# A nanobody against an ACT domain-containing protein

The target is an ACT domain-containing protein from Gammaproteobacteria.

Target sequence: MKKQFILTLMGPESPGLIRLLAEKTHDRQGVWLKSKISHLEGQCAGIIKIEVEEGLAESLQTELTNITDLYAVISEVQPSSSVEVKTLQLIVEADDRPGFINDIYNILESYGASISNMECHSFAVTELGGSVLKADFDLIVPTDLDQESLVAELEALNAQVVANIPAEK

Starting nanobody, numbered sequentially along the chain: QVQLQESGGGLVQAGGSLRLSCAASAALDDFFFMGWYRQAPGKERAAAAAALLFGFQKAADSVKGRFTISRDNAKNTVYLQMNSLKPEDTAVYYCAATVYENPGKDYWGQGTQVTVSS

This is the structural model for those sequences.
Amino acid sequence: MKKQFILTLMGPESPGLIRLLAEKTHDRQGVWLKSKISHLEGQCAGIIKIEVEEGLAESLQTELTNITDLYAVISEVQPSSSVEVKTLQLIVEADDRPGFINDIYNILESYGASISNMECHSFAVTELGGSVLKADFDLIVPTDLDQESLVAELEALNAQVVANIPAEK
Amino acid sequence: QVQLQESGGGLVQAGGSLRLSCAASAALDDFFFMGWYRQAPGKERAAAAAALLFGFQKAADSVKGRFTISRDNAKNTVYLQMNSLKPEDTAVYYCAATVYENPGKDYWGQGTQVTVSS
């Protein structure tokens, strides 16, 4: 019998941390079904979905949560609907302003889109009137999403917004 | 290590046009931000125009509507189209860029002279 769980982790960036986590999982014939691990400014954070024999799950969880200098939490895998969806990359370039990211969220929500990953970069160009923003989204969307309408609505948020959905998703 | 090299400067009469080129040693998709700066005689270097990867761009008020940034990804080249040139546009023009891999580091070209005569 197999058991699945979520490991959520954070701590200082450390050489070999990811290998150590994988080795402890592998020592119990466990597998990583999905992982998202990020490093930013000397910190590491991540979410890993792990599957292992039910009889080994507690000992694996104990070992993963006792790693020095690592904060880790075990969570249950939540059941999910198998509704047909697709993934989509969206890139937005604009003048940065208060509330702009929230306005993007509201539009995305109205199209039934959810964000699986987001990276934002802001760059000050004070001689040109302030900061510019690039936001790169990985989205999970309904298969019938009207991409042209989404882009048009995003581009209407400011006087100058460029919204782009790259091909090949 | 990214290298940028400007070309296309020269002497032009007022009302004329020039197209500056900035050839990059790396793919343009590696750059978060690319811009054109200029330094007139006796003045500090200042931004003239800037662009992001997918076509968002801004220009300084003094050149708005006259200067436009474009790119050719196949040639790793960014252009500055300068129209309706005025004597006050006389300056050394520099290409500058910031890459995603080194967000705290700007790369600069060596500059190209633009001279606009009356």

All structures here were predicted, and every effect on binding was judged from those models rather than measured.

## Side chains of CDR2 and CDR1

The first round changed the binder's Phe56 to Glu, and predicted binding fell far below that of the reference, the best design so far. In CDR2, Phe56 had made a backbone hydrogen bond to the target's Glu93 and rested against Glu93, Ala94, Asp95, Val132, Gln160 and Val162. With glutamate, the binder could not be placed reliably, perhaps because a negative charge had replaced a broad nonpolar ring beside acidic residues.

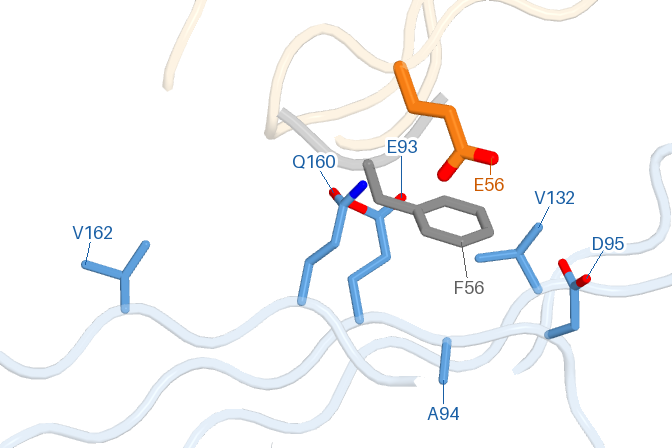
Phe56 to Glu, with the old side chain gray, the new one orange, and target residues including Glu93, Asp95 and Val132 blue. Only one of the repeated predictions is pictured each time, with dashes for its possible hydrogen bonds; some don't hold up in repeat predictions, and the text doesn't count them.

Next came Phe33 to Met in CDR1, which beat the reference on predicted affinity and replaced it. Both side chains touched the target's Phe123 and Val125, while the binder's Lys58 gained contact with target Val132 and a hydrogen bond to the Gly129 backbone. Flexible methionine may have let the binder settle more comfortably.

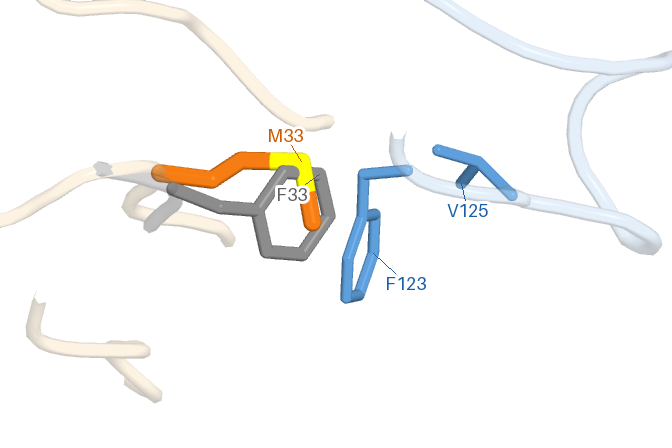
Phe33 to Met, beside target Phe123 and Val125.

Changing Leu52 to Pro in CDR2 left the reference much the better predicted binder. Leucine had lain against the target's Glu93 and Val132, whereas proline gave no trustworthy model of the complex. Its ring restricts the backbone and may have distorted the loop.

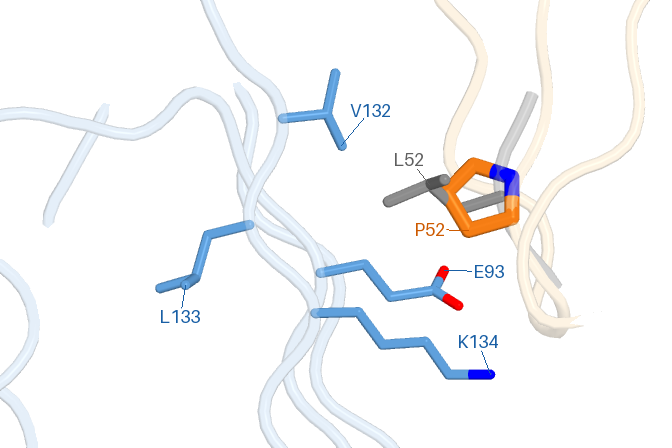
Leu52 to Pro, near target Glu93 and Val132.

With Leu52 to Tyr in place, the binder was expected to bind less well. Tyrosine kept the target's Val132 but lost Glu93, and in CDR1, Phe32 and Met33 parted from target His121 and Phe123, respectively. The bulky ring probably disturbed the fit of the neighboring loop.

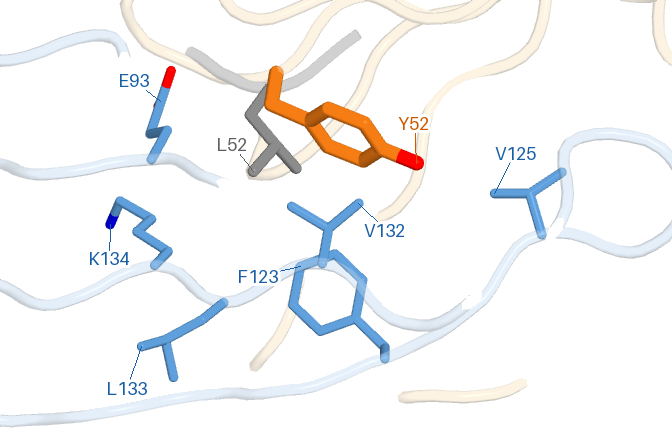
Leu52 to Tyr, among target Glu93, Phe123 and Val132.

## CDR2 along the target's Glu93

The Phe56 to Asn variant lost to the reference on predicted affinity. Of the ring's target partners, asparagine retained only Val132. The binder shifted, gaining contacts through Ala48 and Leu53 but giving up several in CDR1. A small polar side chain apparently could not anchor the original pose.

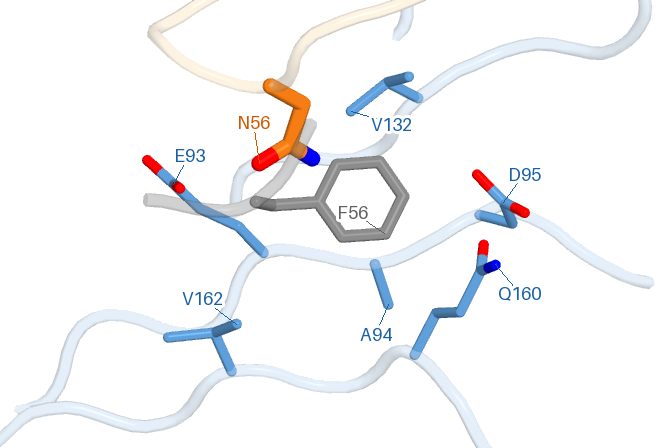
Phe56 to Asn, near target Glu93, Val132 and Val162.

Once Phe54 was changed to Leu, the reference was outperformed in the prediction, and the mutation was carried forward. Leucine preserved the backbone hydrogen bond to the target's Glu93 and the packing against Ile91, Glu93 and Asn164, and it also reached Val162. That nonpolar contact may have helped, although the binder's Lys58 let go of target Gly129.

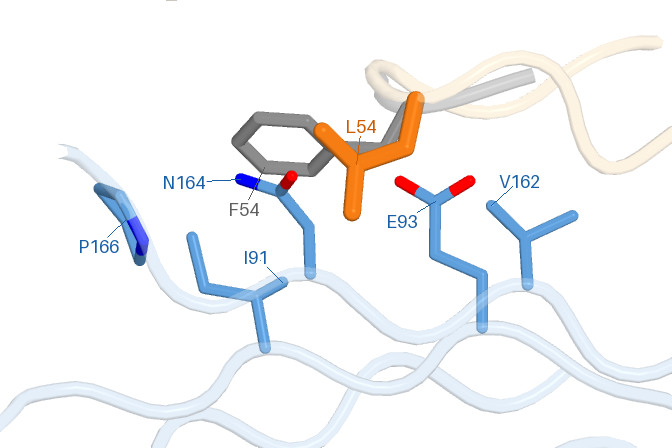
Phe54 to Leu, beside target Ile91, Val162 and Asn164.

With Phe56 to Trp, modelled binding weakened. Tryptophan formed a hydrogen bond to the target's Asp95 but lost Val162. Meanwhile, the binder's Lys58 surrendered its salt bridge to Asp95 and traded its hydrogen bond to the target's Leu128 backbone for one to Gly129. The larger ring seemed to win its polar contact at a neighbor's expense.

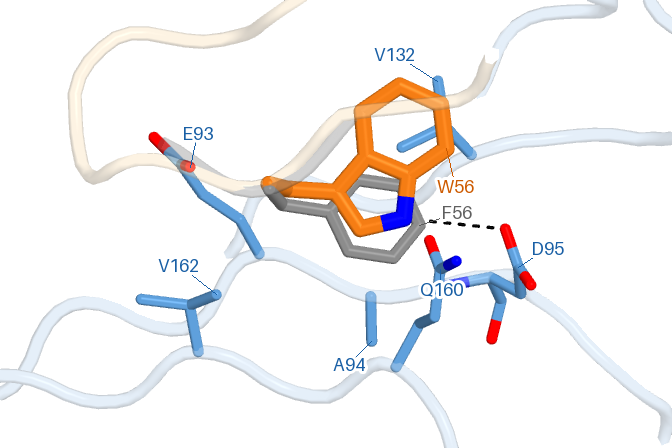
Phe56 to Trp, near target Asp95 and Val162.

The Leu54 to His variant fell behind the reference on predicted affinity. Histidine added a hydrogen bond to the target's Glu93 but no longer touched Val162 or Asn164. The extra bond apparently did not repay the lost packing.

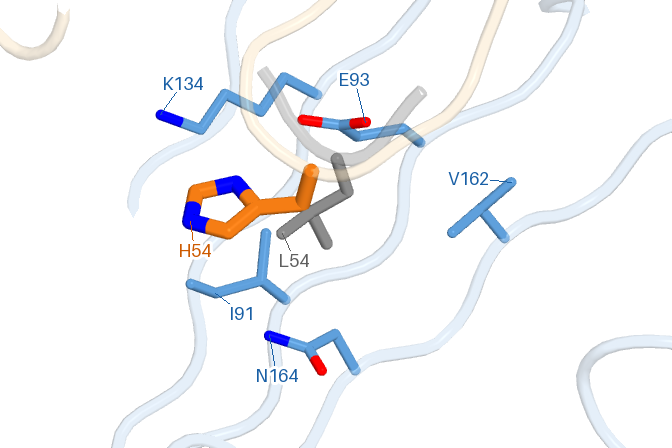
Leu54 to His, among target Glu93, Val162 and Asn164.

Changing Leu52 to Met produced a predicted match for the reference, so leucine stayed. Methionine kept the target's Glu93 and Val132 and extended to Lys134, while the binder's Met33 picked up Val132. A flexible nonpolar chain seemed to fit, but the added contacts brought no clear benefit.

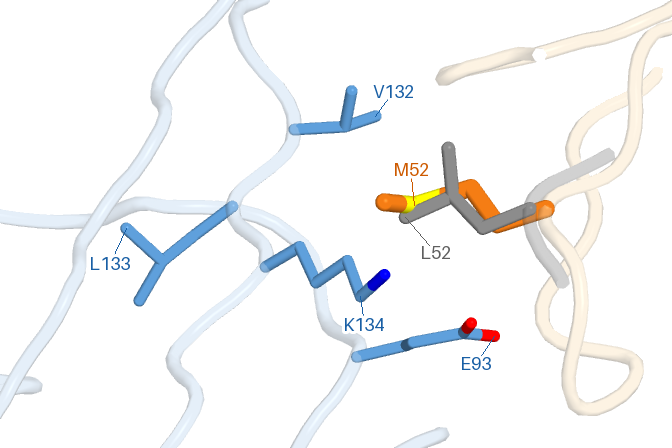
Leu52 to Met, beside target Glu93, Val132 and Lys134.

With Leu53 to Pro in CDR2, the binder was predicted to bind better, and it became the reference. Leucine had made a backbone hydrogen bond to the target's Glu93. Proline, which has no amide hydrogen, lost that bond and leaned on target Lys134 instead. Its rigidity may have held the loop in a shape suited to binding.

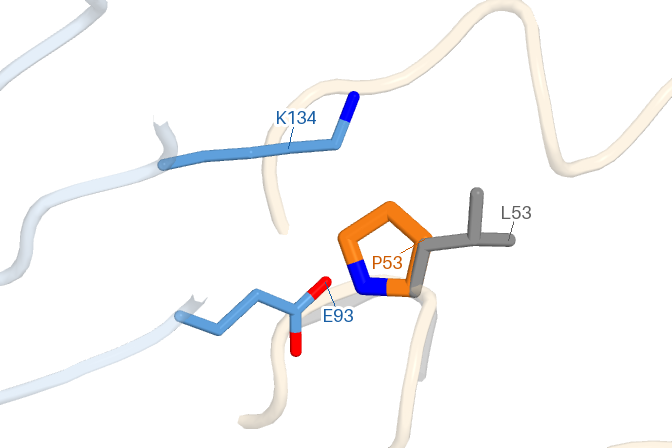
Leu53 to Pro, near target Glu93 and Lys134.

The Pro53 to Met variant lost heavily on predicted affinity. The backbone bond to the target's Glu93 returned, but the Lys134 contact disappeared, as did a backbone hydrogen bond from the binder's framework Ala47 to target Glu127. This suggested that proline's shape mattered more than the bond to Glu93.

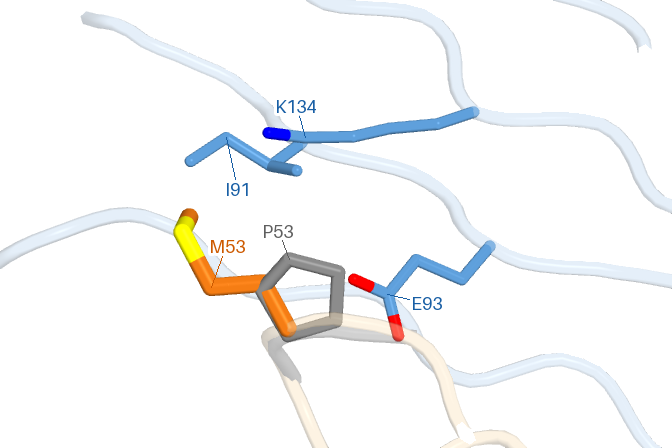
Pro53 to Met, near target Ile91, Glu93 and Lys134.

After Leu52 was changed to Ile, the reference remained by far the better predicted binder. Both isomers touched the target's Glu93 and Val132, so the contacts did not explain the drop. Isoleucine branches closer to the backbone, which might have strained the loop.

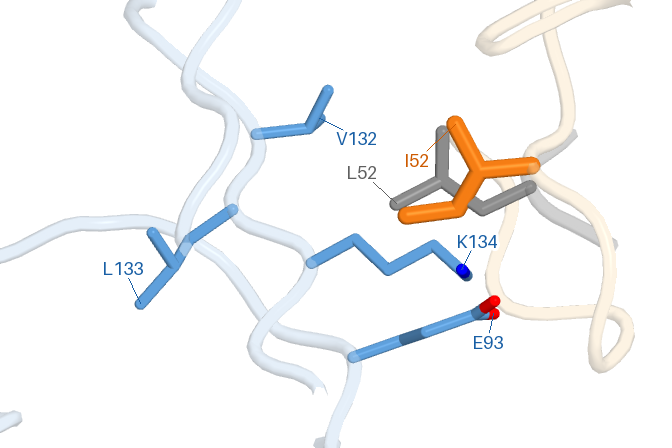
Leu52 to Ile, beside target Glu93 and Val132.

With Phe56 to Leu, the binder was expected to bind more weakly. Leucine preserved most of the ring's contacts but missed the target's Asp95. Despite some new contacts nearby, the binder's Pro53 left target Lys134, and its Lys58 lost the bond to the Leu128 backbone. Nonpolar character alone seemed insufficient without phenylalanine's size and flat shape.

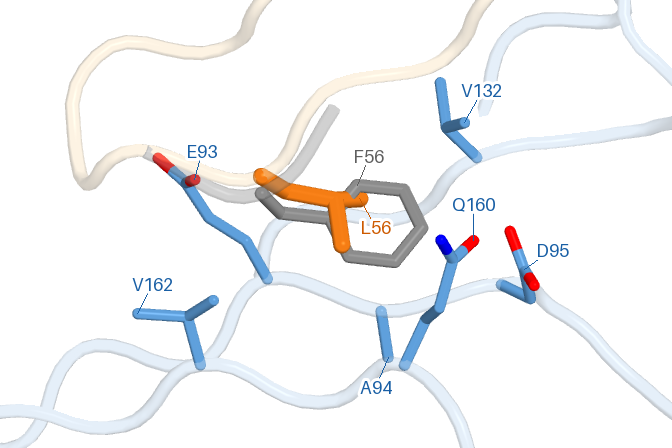
Phe56 to Leu, near target Asp95, Val132 and Val162.

## The surfaces around target Phe123 and Glu93

The Phe32 to Asn variant, in CDR1, trailed the reference on predicted affinity. Phenylalanine had spanned the target's His121, Phe123, Val132 and Lys134, while asparagine reached only Phe123. In CDR3, the binder's Pro103 also lost Phe123. The small amide probably covered too little of this patch.

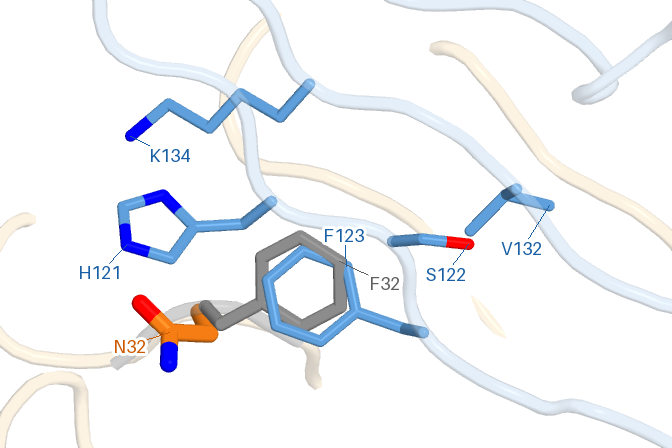
Phe32 to Asn, among target His121, Phe123, Val132 and Lys134.

Returning Leu54 to Phe roughly matched the reference in predicted binding, and leucine was retained. The ring exchanged the target's Val162 for Lys134 and kept the other contacts. Leucine's earlier advantage was therefore not evident with Pro53 next door, suggesting that it depended on the surrounding loop.

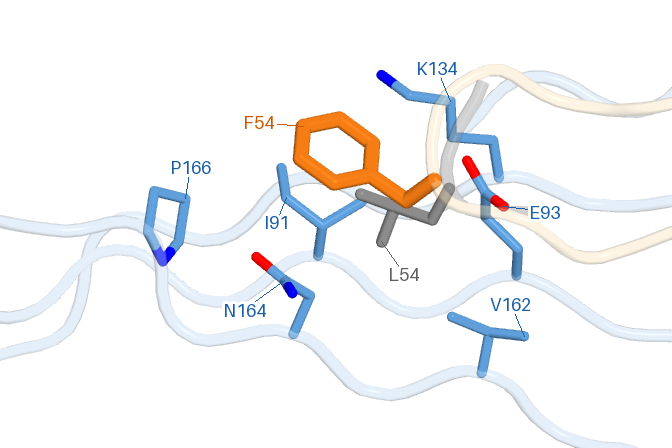
Leu54 to Phe, near target Ile91, Lys134 and Val162.

With Leu52 to Phe, predicted binding dropped sharply. Like tyrosine, phenylalanine held the target's Val132 but lost Glu93. The binder's Gly55 also lost its backbone bond to Glu93, while Phe32 and Pro53 came away from target Val132 and Lys134, respectively. An aromatic ring again appeared to crowd its neighbors.

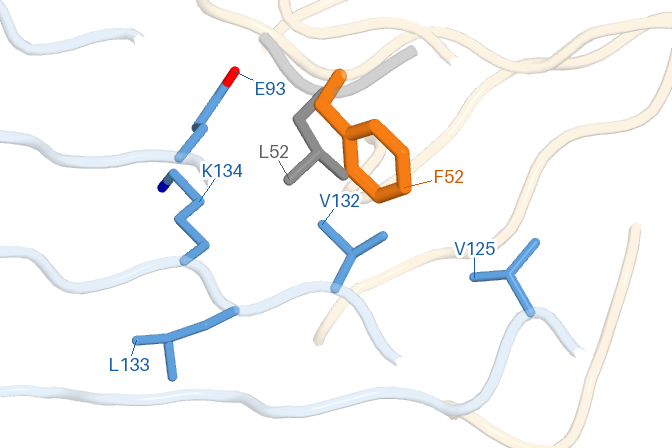
Leu52 to Phe, among target Glu93, Val132 and Lys134.

The Met33 to Val variant tied on predicted affinity, leaving methionine in the reference. Valine touched the target's Phe123 but fell short of Val125, and nearby contacts rearranged, with the binder's Phe32 trading target Val132 for Ser122. Reaching Val125 thus appeared dispensable.

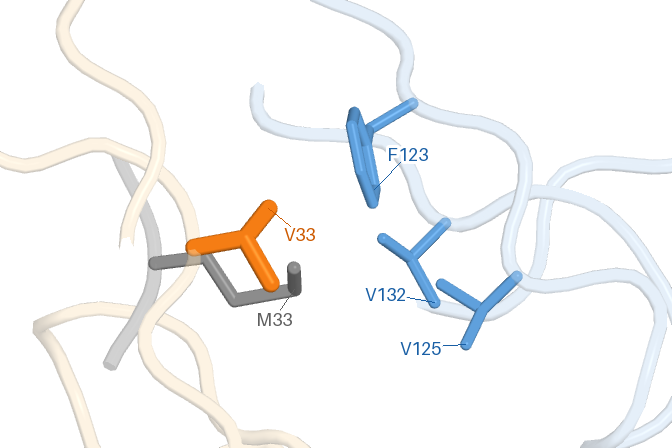
Met33 to Val, beside target Phe123 and Val125.

Changing Phe32 to Gln left the reference ahead in predicted binding. Like asparagine, glutamine retained only the target's Phe123. The binder's Met33 and Pro103 both lost Phe123, and Pro53 lost target Lys134. A longer amide apparently could not stand in for the ring either.

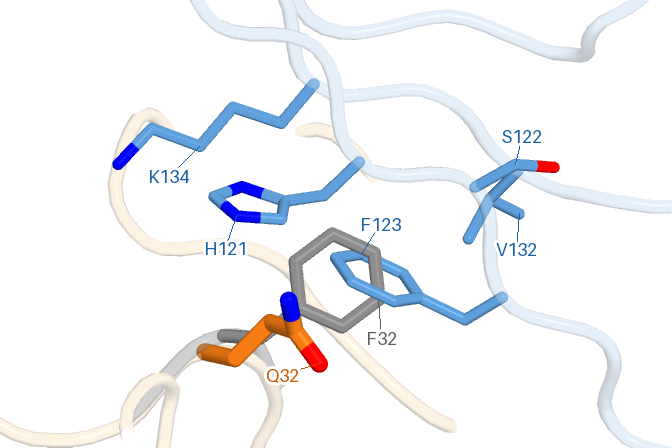
Phe32 to Gln, near target His121, Phe123 and Lys134.

## The interface as a whole

The best design combined Phe33 to Met, Phe54 to Leu and Leu53 to Pro. It was predicted to bind far better than the starting nanobody, though its modelled interface was only moderately confident.

Its sequence: QVQLQESGGGLVQAGGSLRLSCAASAALDDFFMMGWYRQAPGKERAAAAAALPLGFQKAADSVKGRFTISRDNAKNTVYLQMNSLKPEDTAVYYCAATVYENPGKDYWGQGTQVTVSS

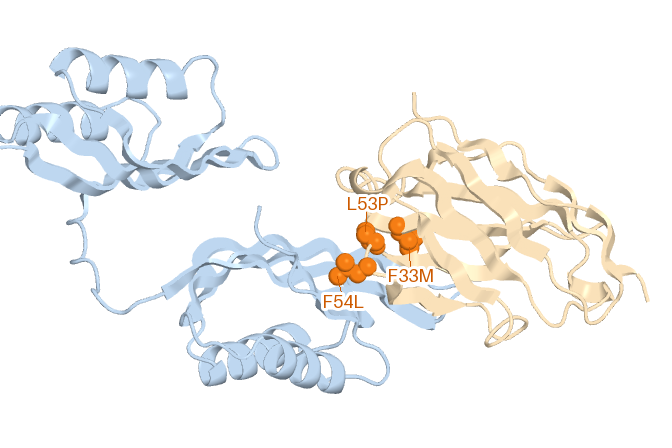
The final complex, with the target pale blue, the binder pale orange, and side chains that differ from the start as orange spheres.

For this target, the predictions favored a CDR2 that laid the backbone of residues 54 to 56 against the target's Glu93. Binder position 56 did best as phenylalanine, spanning target Asp95, Val132 and Val162. Beside it, the binder's Lys58 formed a salt bridge with Asp95, though Lys58 itself was never varied. Position 52 suited leucine or methionine, position 53 favored proline, and position 54 accepted leucine or, beside that proline, phenylalanine. In CDR1, the models preferred phenylalanine at 32, across target His121, Phe123 and Lys134, and methionine or valine at 33.

The predictions argued against small polar or acidic residues at 56, and against a larger ring or smaller nonpolar chain there. They also disfavored aromatics, proline and isoleucine at 52, methionine at 53, histidine at 54 and amides at 32. Overall, the models favored well-fitted nonpolar side chains and a suitably shaped loop over extra hydrogen bonds.